# Designing a minibinder for an IPExxxVDY family protein

The target is an IPExxxVDY family protein from Psychroflexus.

Target sequence: MDDSCNEDFKLISIQTSLEAHQVAYLINKYFKVSFKRSDKDLQLKYNEQERASFICFDFYDSHWDCQMFLVSNKCFIETLITKNDDFLFDHHSTQTFYLLKNLKHTDYLIKVEDEMNIFDSAKILKILHQINGIQSASLIDQSLIVNPEYLIFK

Starting minibinder sequence: EILERYVNGDRYDERVEEEAVKYIYKRVSGEDIESDEELEEIIENFEEYYDKVESFIEEEVEDYEELSELEIENITYTFKFILQEYLRNR

The predicted pose of the binder on its target:
Amino acid sequence: MDDSCNEDFKLISIQTSLEAHQVAYLINKYFKVSFKRSDKDLQLKYNEQERASFICFDFYDSHWDCQMFLVSNKCFIETLITKNDDFLFDHHSTQTFYLLKNLKHTDYLIKVEDEMNIFDSAKILKILHQINGIQSASLIDQSLIVNPEYLIFK
Amino acid sequence: EILERYVNGDRYDERVEEEAVKYIYKRVSGEDIESDEELEEIIENFEEYYDKVESFIEEEVEDYEELSELEIENITYTFKFILQEYLRNR
Repeated sequence: MDDSCNEDFKLISIQTSLEAHQVAYLINKYFKVSFKRSDKDLQLKYNEQERASFICFDFYDSHWDCQMFLVSNKCFIETLITKNDDFLFDHHSTQTFYLLKNLKHTDYLIKVEDEMNIFDSAKILKILHQINGIQSASLIDQSLIVNPEYLIFK
Repeated sequence: EILERYVNGDRYDERVEEEAVKYIYKRVSGEDIESDEELEEIIENFEEYYDKVESFIEEEVEDYEELSELEIENITYTFKFILQEYLRNR
């Protein structure tokens, strides 16, 4: 049998227009959990000058003995190109970075470290679809993850 | 939200949320909450309460100075969102 860390977790995709703290609140409320803002964001370095920080919440579920993370899949970096009047108003540029770039429609990810494979993802997905403000949720097939090393939360 | 983590520990609890809402209302308004109508007034006129809610968040969030202005604004409006959801579920 392969000894792979990737098979020890489940990954859920969430599509929503809600802000990260609002999503965390709703998840806490409807799943009876307690995600809290992580001490540090998940950071990816693309090169010496480009880094992205993704908002992260974590919760250790003592009931199932599993660590959970809620993380943003998108990071928006705003650059004010000019405080000028080459037209009629200030102009700025927004650049979007993705944690999992092959999942550009995903706004948030839930990672569940499920070593004993007991986490009921179907029940969680059913609840997520009933939450007002969450547009869609689905279980991610781990074979579709291009950069699994980006999912190492510490 | 923050109080719920400190008081309850592991899991979301409606009773803890109710006590947290009452606590925050008292800190923002200076008075004990008496009715849902007082919460509705804060929601409808949230811009008038924004600075007081933001000041409360500054006092309660451990690393407030490390947060961006955008995240602070998002947290402040998340309080409004929580009040709306609290009333919707009553």

All structures and outcomes here are computed predictions, and none has been tested experimentally.

## Helix 4 and the loop around position 11

Step 1. Binder I82, in helix 4, packs against target Y25. Should I82A go into an affinity-maturation round?

Result: Yes, it is predicted to boost binding, and it becomes the best design so far. A82 still touches Y25, but the binder shifts. Its R11 and Y12 gain backbone hydrogen bonds to target S34, and Y12 adds a hydrogen bond to target K29, while binder E71 loses its contacts with target H21 and R37. The smaller side chain may let the helix settle where the loop fits better.

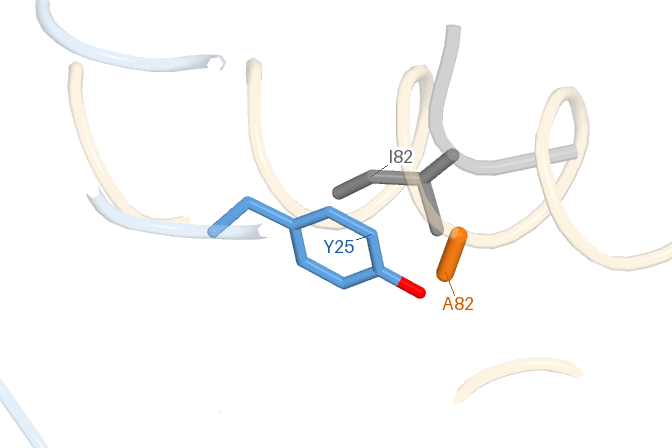
I82A beside target Y25, with the old side chain gray, the new one orange and target residues blue. In every panel, a dashed line is a polar contact in that particular model; the discussion ignores those that don't recur across predictions.

Step 2. Binder R11, in a loop, forms a salt bridge with target D61, hydrogen bonds to the backbone of K32 and packs against K32 and H63. Its own backbone bonds to S34. Is R11I expected to gain or lose affinity compared with the best design so far?

Result: It loses a great deal of predicted affinity, so R11 stays. The variant cannot be placed reliably on the target, probably because isoleucine offers neither arginine's charge nor its side-chain hydrogen bonds.

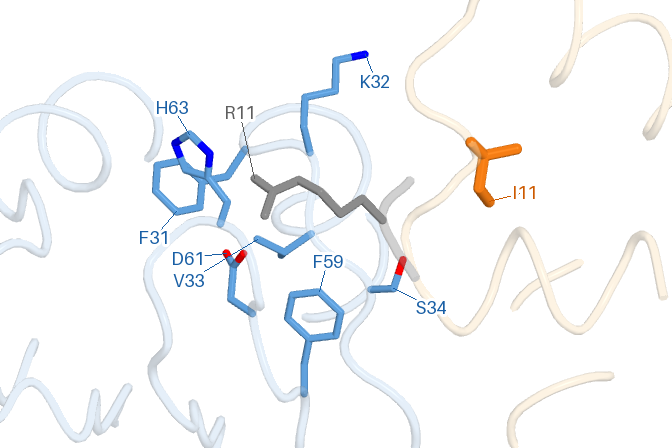
R11I laid onto the earlier pose, near target K32, S34, D61 and H63.

Step 3. Binder F81, in helix 4, rests against target E19, H21, Q22 and Y25. Does F81K compromise predicted binding?

Result: Yes, severely, and F81 is kept. No dependable binding arrangement emerges. Lysine might seem a partner for E19, but a flexible, charged chain is probably a poor replacement for a flat ring touching several residues at once.

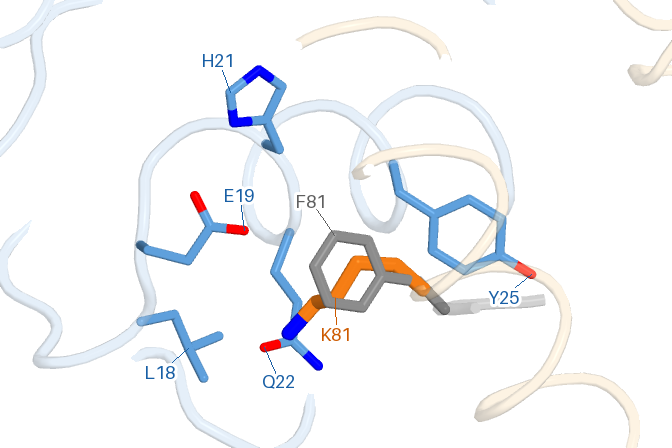
F81K laid onto the earlier pose, near target E19, H21, Q22 and Y25.

Step 4. Suppose R11E is introduced, replacing the binder arginine that reaches target K32 and D61. Is binding predicted to drop?

Result: Yes, it is predicted to drop sharply, and the substitution is discarded. The variant's position is uncertain. Reversing the charge removes the salt bridge and would probably add repulsion from D61.

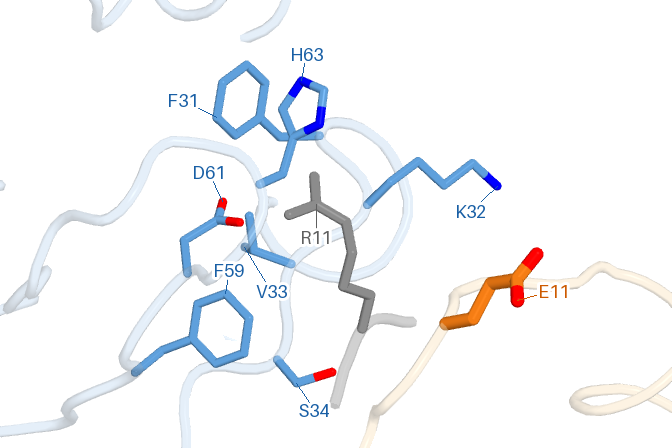
R11E laid onto the earlier pose, near target K32, S34, D61 and H63.

Step 5. Binder Y77, in helix 4, only grazes target H21. In what direction, if any, would Y77F move predicted binding?

Result: Far downward, so Y77 remains. Although only a hydroxyl group is removed, the complex is no longer predicted with confidence. The light contact with H21 does not explain so large an effect.

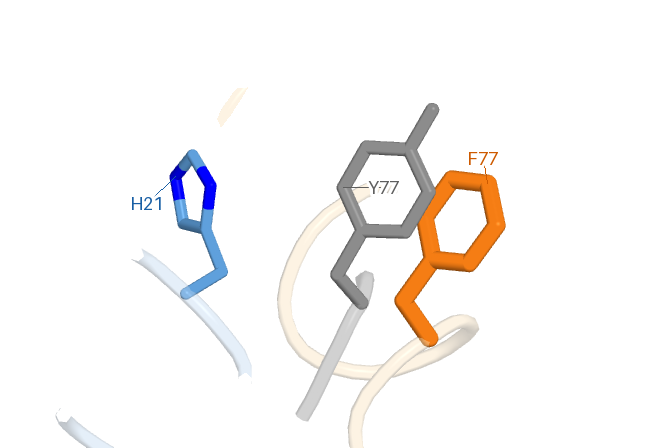
Y77F beside target H21.

Step 6. R11L puts leucine in place of the binder arginine paired with target D61. If the budget covers only variants predicted to bind better, does it qualify?

Result: It does not, because predicted binding falls steeply. L11 now lies against target Y25, and the loop loses hydrogen bonds from binder V7 to target K36 and from binder Y12 to target K29 and V33. Arginine's polar contacts seem to hold the surrounding loop in place, and the design keeps them.

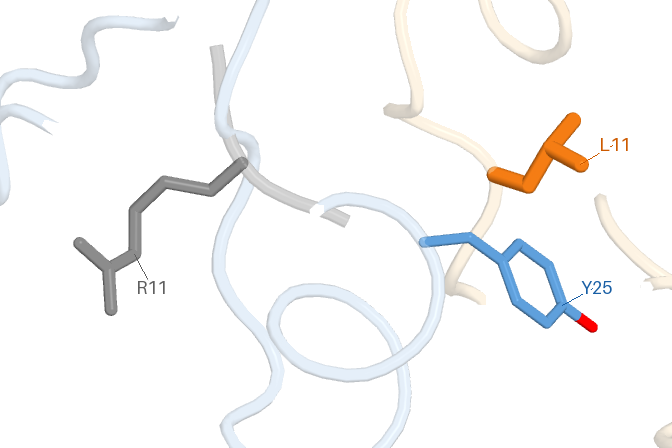
R11L beside target Y25, with the old binder laid onto the new pose.

## The ends of helix 4 and the neighboring contacts

Step 7. Binder L70, near the start of helix 4, packs against target R37. Should L70A go into an affinity-maturation round?

Result: No, it is predicted to undermine binding badly, and L70 stays. The model finds no convincing placement. Arginine has a hydrocarbon stem that leucine can lean on, and alanine is probably too short to reach it.

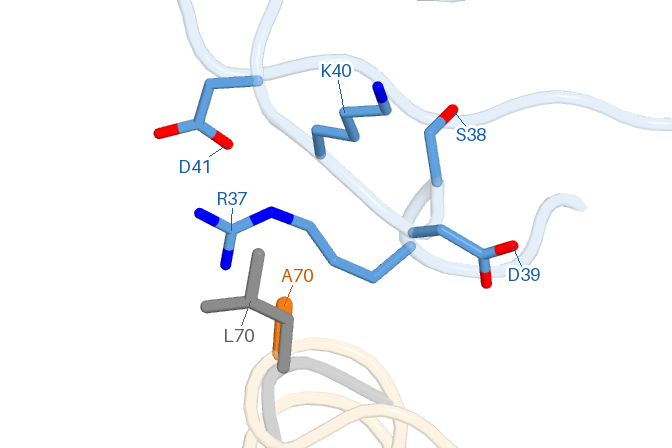
L70A laid onto the earlier pose, near the target loop from R37 to D41.

Step 8. Binder E85, toward the other end of helix 4, touches target Y25, K29 and Y30 and hydrogen bonds to Y30. Would E85G gain or lose predicted affinity?

Result: It is predicted to lose heavily and is set aside. How it would sit on the target is unclear. Glycine removes all the side-chain contacts and also tends to destabilize helices, so either effect could be responsible.

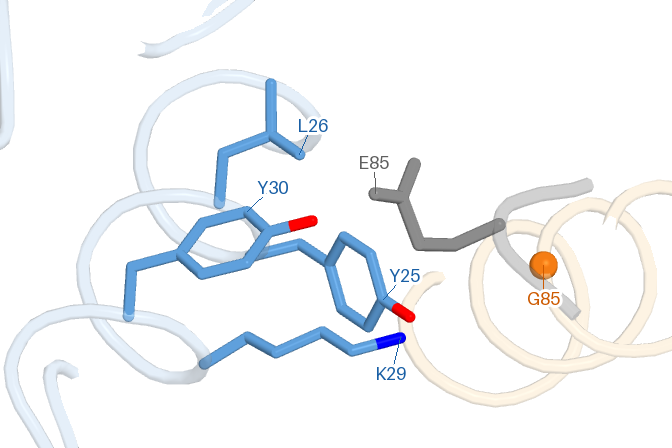
E85G near target Y25, L26, K29 and Y30.

Step 9. R11A trims the binder side chain that contacts target K32, D61 and H63 to a methyl group. Does it compromise predicted binding?

Result: Yes, greatly, so arginine is retained. A11 makes no lasting contact with the target. Binder Y77 now packs against target H21, but the same V7 and Y12 hydrogen bonds disappear as with leucine. This suggests that the absence of arginine matters more than the bulk of its replacement.

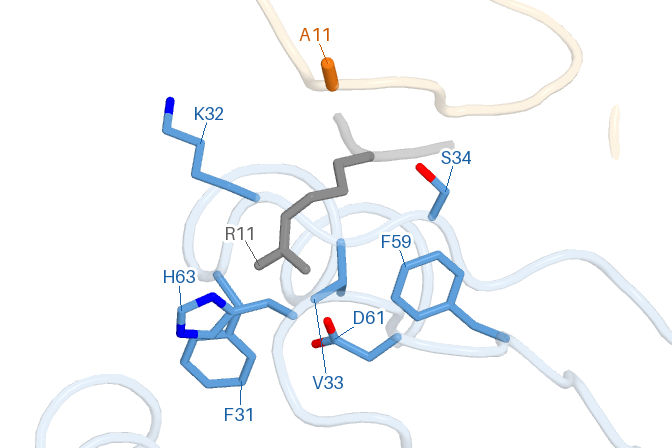
R11A near target K32, S34, D61 and H63.

Step 10. Suppose F81Q replaces the binder ring lying on target E19, H21, Q22 and Y25. Is binding predicted to drop?

Result: Yes, a large drop is predicted, and F81 stays. No reliable complex is modelled. Glutamine is neutral yet fares poorly like lysine, which points to the missing ring more than to an unwelcome charge.

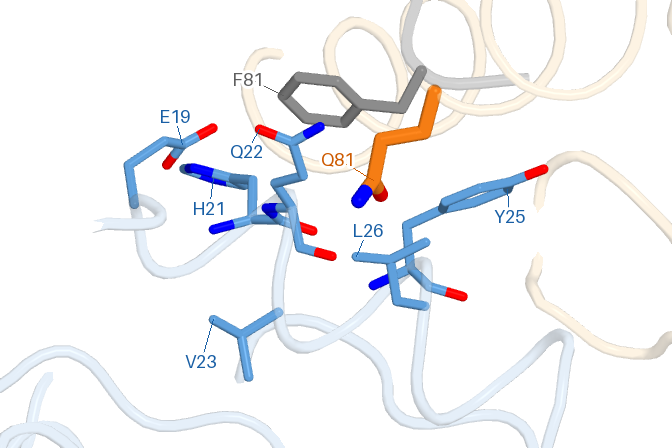
F81Q laid onto the earlier pose, near target E19, H21, Q22 and Y25.

Step 11. Binder D10, in the loop beside R11, brushes target S34, F59, Y60 and S62. Which way, if any, would D10L move predicted binding?

Result: Strongly downward, so D10 is kept. Leucine might have been expected to suit the nearby aromatic residues, but the variant has no well-defined position on the target. Aspartate's faint contacts do not account for the loss.

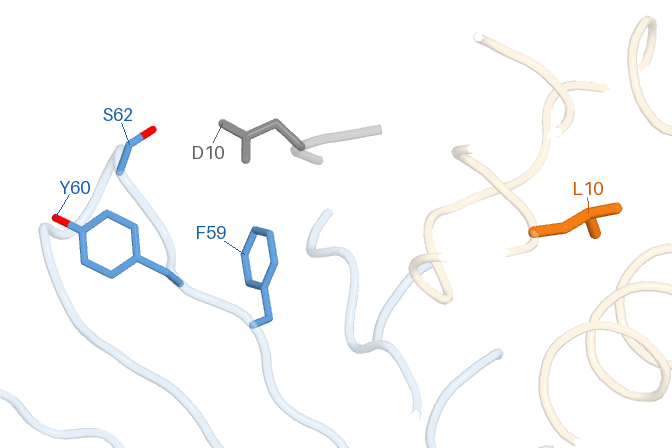
D10L laid onto the earlier pose, near target F59, Y60 and S62.

Step 12. R11F puts an aromatic ring where the binder's arginine meets target K32, D61 and H63. Does it earn a place on a budget reserved for predicted improvements?

Result: It does not, as modelled binding goes far down and the placement becomes doubtful. A ring could in principle pack against histidine or a lysine stem, but that apparently cannot replace the salt bridge and hydrogen bond. R11 remains.

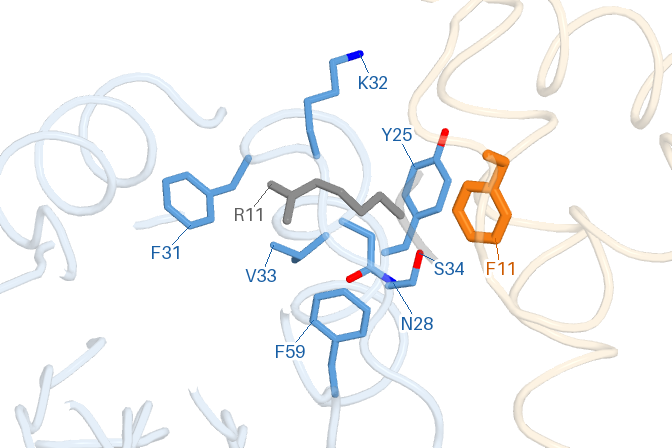
R11F laid onto the earlier pose, near target Y25, K32, S34 and F59.

Step 13. R11S places a small polar residue at the same binder position, facing target K32 and D61. Should it go forward to affinity maturation?

Result: No, it is expected to weaken binding greatly. The model cannot settle on an arrangement. Serine can form hydrogen bonds, but it is short and uncharged, so polarity alone seems insufficient here.

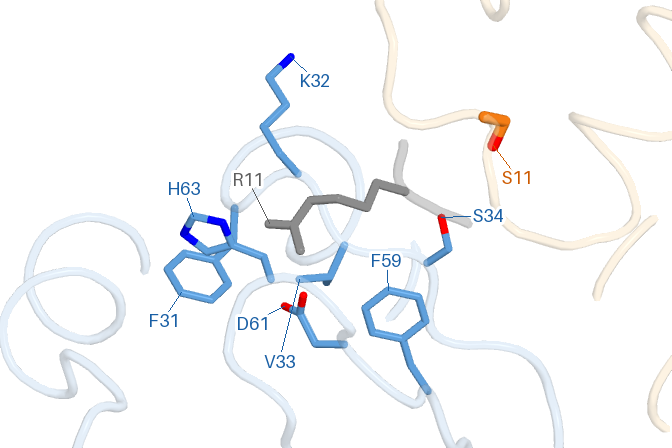
R11S laid onto the earlier pose, near target K32, S34, D61 and H63.

## The length of helix 4 and the edge of the loop

Step 14. Binder A82, introduced in step 1, sits against target Y25. Is A82Y predicted to gain or lose affinity compared with the best design so far?

Result: It loses much of its predicted affinity, so A82 stays. No trustworthy placement is found. With alanine favored over isoleucine and tyrosine faring far worse than alanine, the likely explanation is limited room beside Y25.

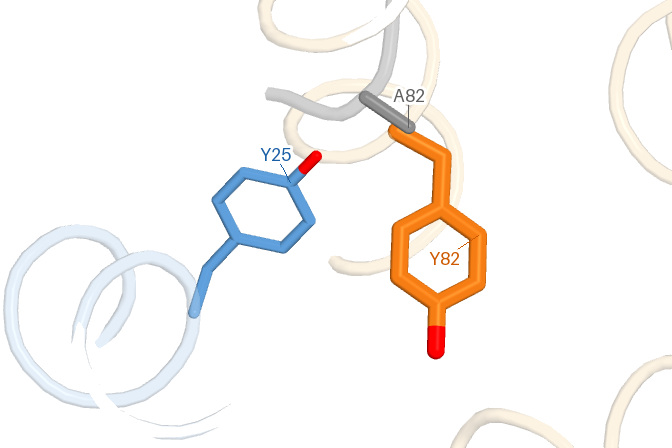
A82Y laid onto the earlier pose, beside target Y25.

Step 15. Y77E exchanges the binder tyrosine that skims target H21 for an acidic residue. Does it compromise predicted binding?

Result: Yes, by a wide margin, and Y77 is retained. E77 packs against target H21, and binder F81 gains a contact with target L26. The loop, however, loses hydrogen bonds from binder V7 to target K36 and from binder Y12 to target K29 and S34. Both replacements for Y77 fare poorly, so tyrosine may help position the binder, though the contacts do not show how.

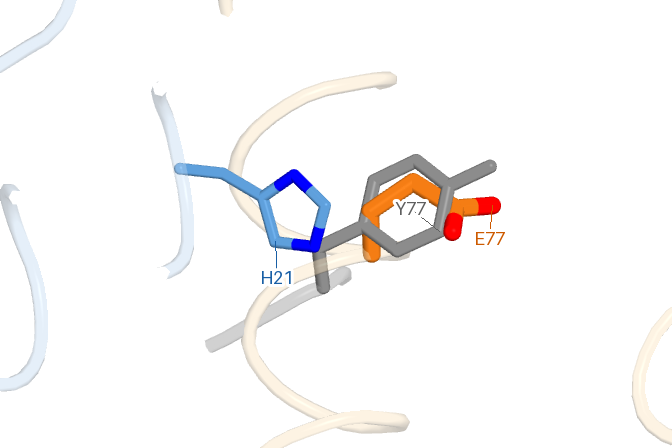
Y77E beside target H21.

Step 16. Suppose F81L is made where the binder's phenylalanine covers target E19, H21, Q22 and Y25. Is binding predicted to drop?

Result: Yes, it is predicted to fall a long way, and the substitution is not kept. The binder's position is again uncertain. Leucine preserves hydrophobic character, so this patch appears to need the size or flat shape of the ring as well.

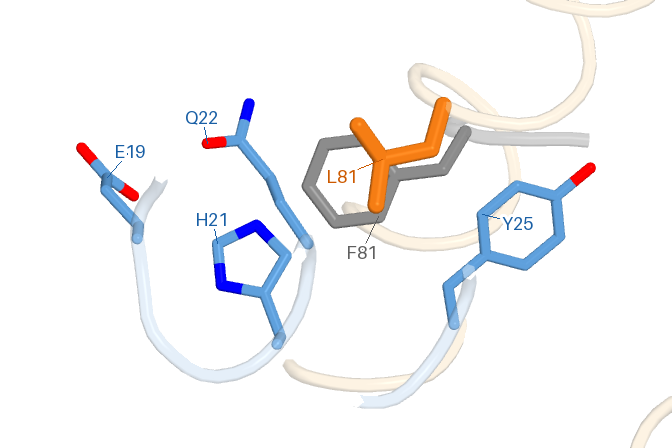
F81L near target E19, H21, Q22 and Y25.

Step 17. D10S shortens the binder aspartate that lightly touches target S34, F59, Y60 and S62. In what direction, if any, would predicted binding move?

Result: Steeply downward, so D10 remains. The modelled complex is unreliable, as it was with leucine. Aspartate often stabilizes turns and might shape this loop for R11 and Y12, but its contacts with the target leave the result unexplained.

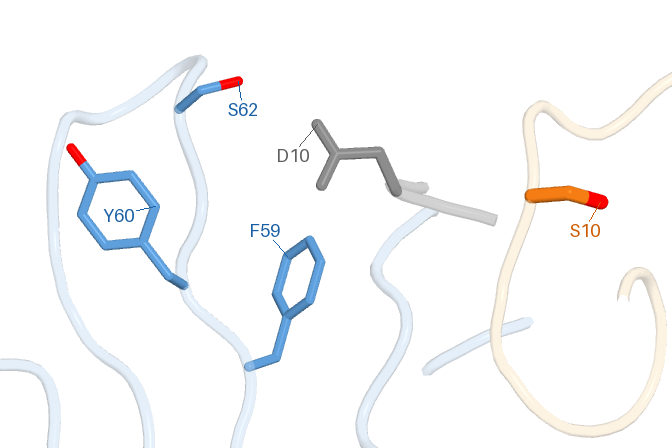
D10S laid onto the earlier pose, near target F59, Y60 and S62.

Step 18. Binder E71, near the start of helix 4, lies close to target D39 in the best design so far. With a budget only for predicted improvements, does E71K qualify?

Result: It qualifies, with a large rise in predicted binding, and becomes the best design so far. K71 forms a salt bridge with target D39 and a hydrogen bond to the backbone of R37. Binder S68 also engages D39, and the backbone of binder G9 bonds to target K36. The backbone bonds from binder R11 and Y12 to target S34 are lost, as is a salt bridge between binder E17 and target K29. Turning repulsion from D39 into attraction probably outweighs those losses.

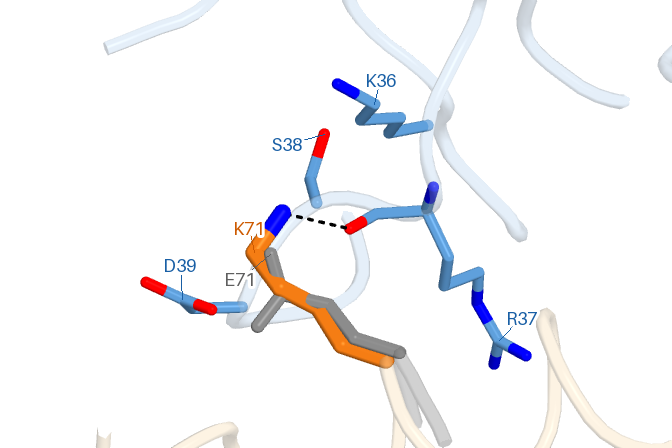
E71K near target K36, R37, S38 and D39.

## The whole interface

The best design overall carries I82A/E71K. It is predicted to bind far better than the starting design, and its interface is modelled with confidence.

Final sequence: EILERYVNGDRYDERVEEEAVKYIYKRVSGEDIESDEELEEIIENFEEYYDKVESFIEEEVEDYEELSELKIENITYTFKFALQEYLRNR

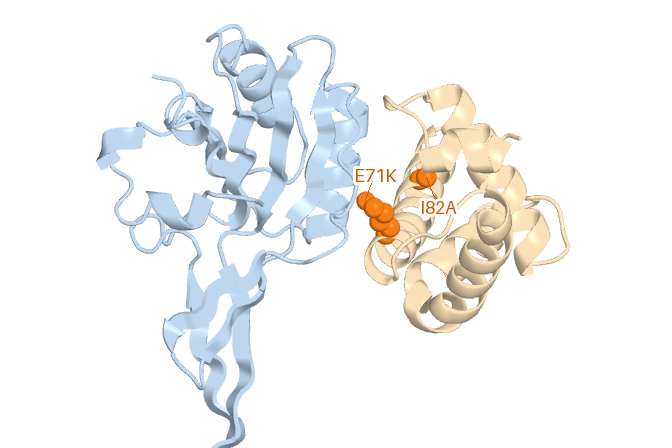
The final complex, with the target pale blue, the binder pale orange and the side chains that differ from the start shown as orange spheres.

In the binder's loop, the predictions favor arginine at position 11, whose length and charge let it reach target D61 and the backbone of K32. None of the hydrophobic, small or acidic replacements tried matches it. Next door, binder Y12 packs against target N28, K29 and K32 and pairs with the backbone of V33, although this position was never varied.

Against the target helix bearing H21 and Y25, the predictions favor phenylalanine at binder position 81, a small alanine at 82 and glutamate at 85, which pairs with target K29 in the final model. At the target's R37–D39 loop, they favor leucine at binder position 70 for packing and a positive lysine at 71.

The predictions argue against an acid facing target D39 or D61, bulk at binder position 82, loss of the ring at 81 and glycine at 85. They also favor keeping binder D10 and Y77, where even light contact with the target does not make a residue safe to replace.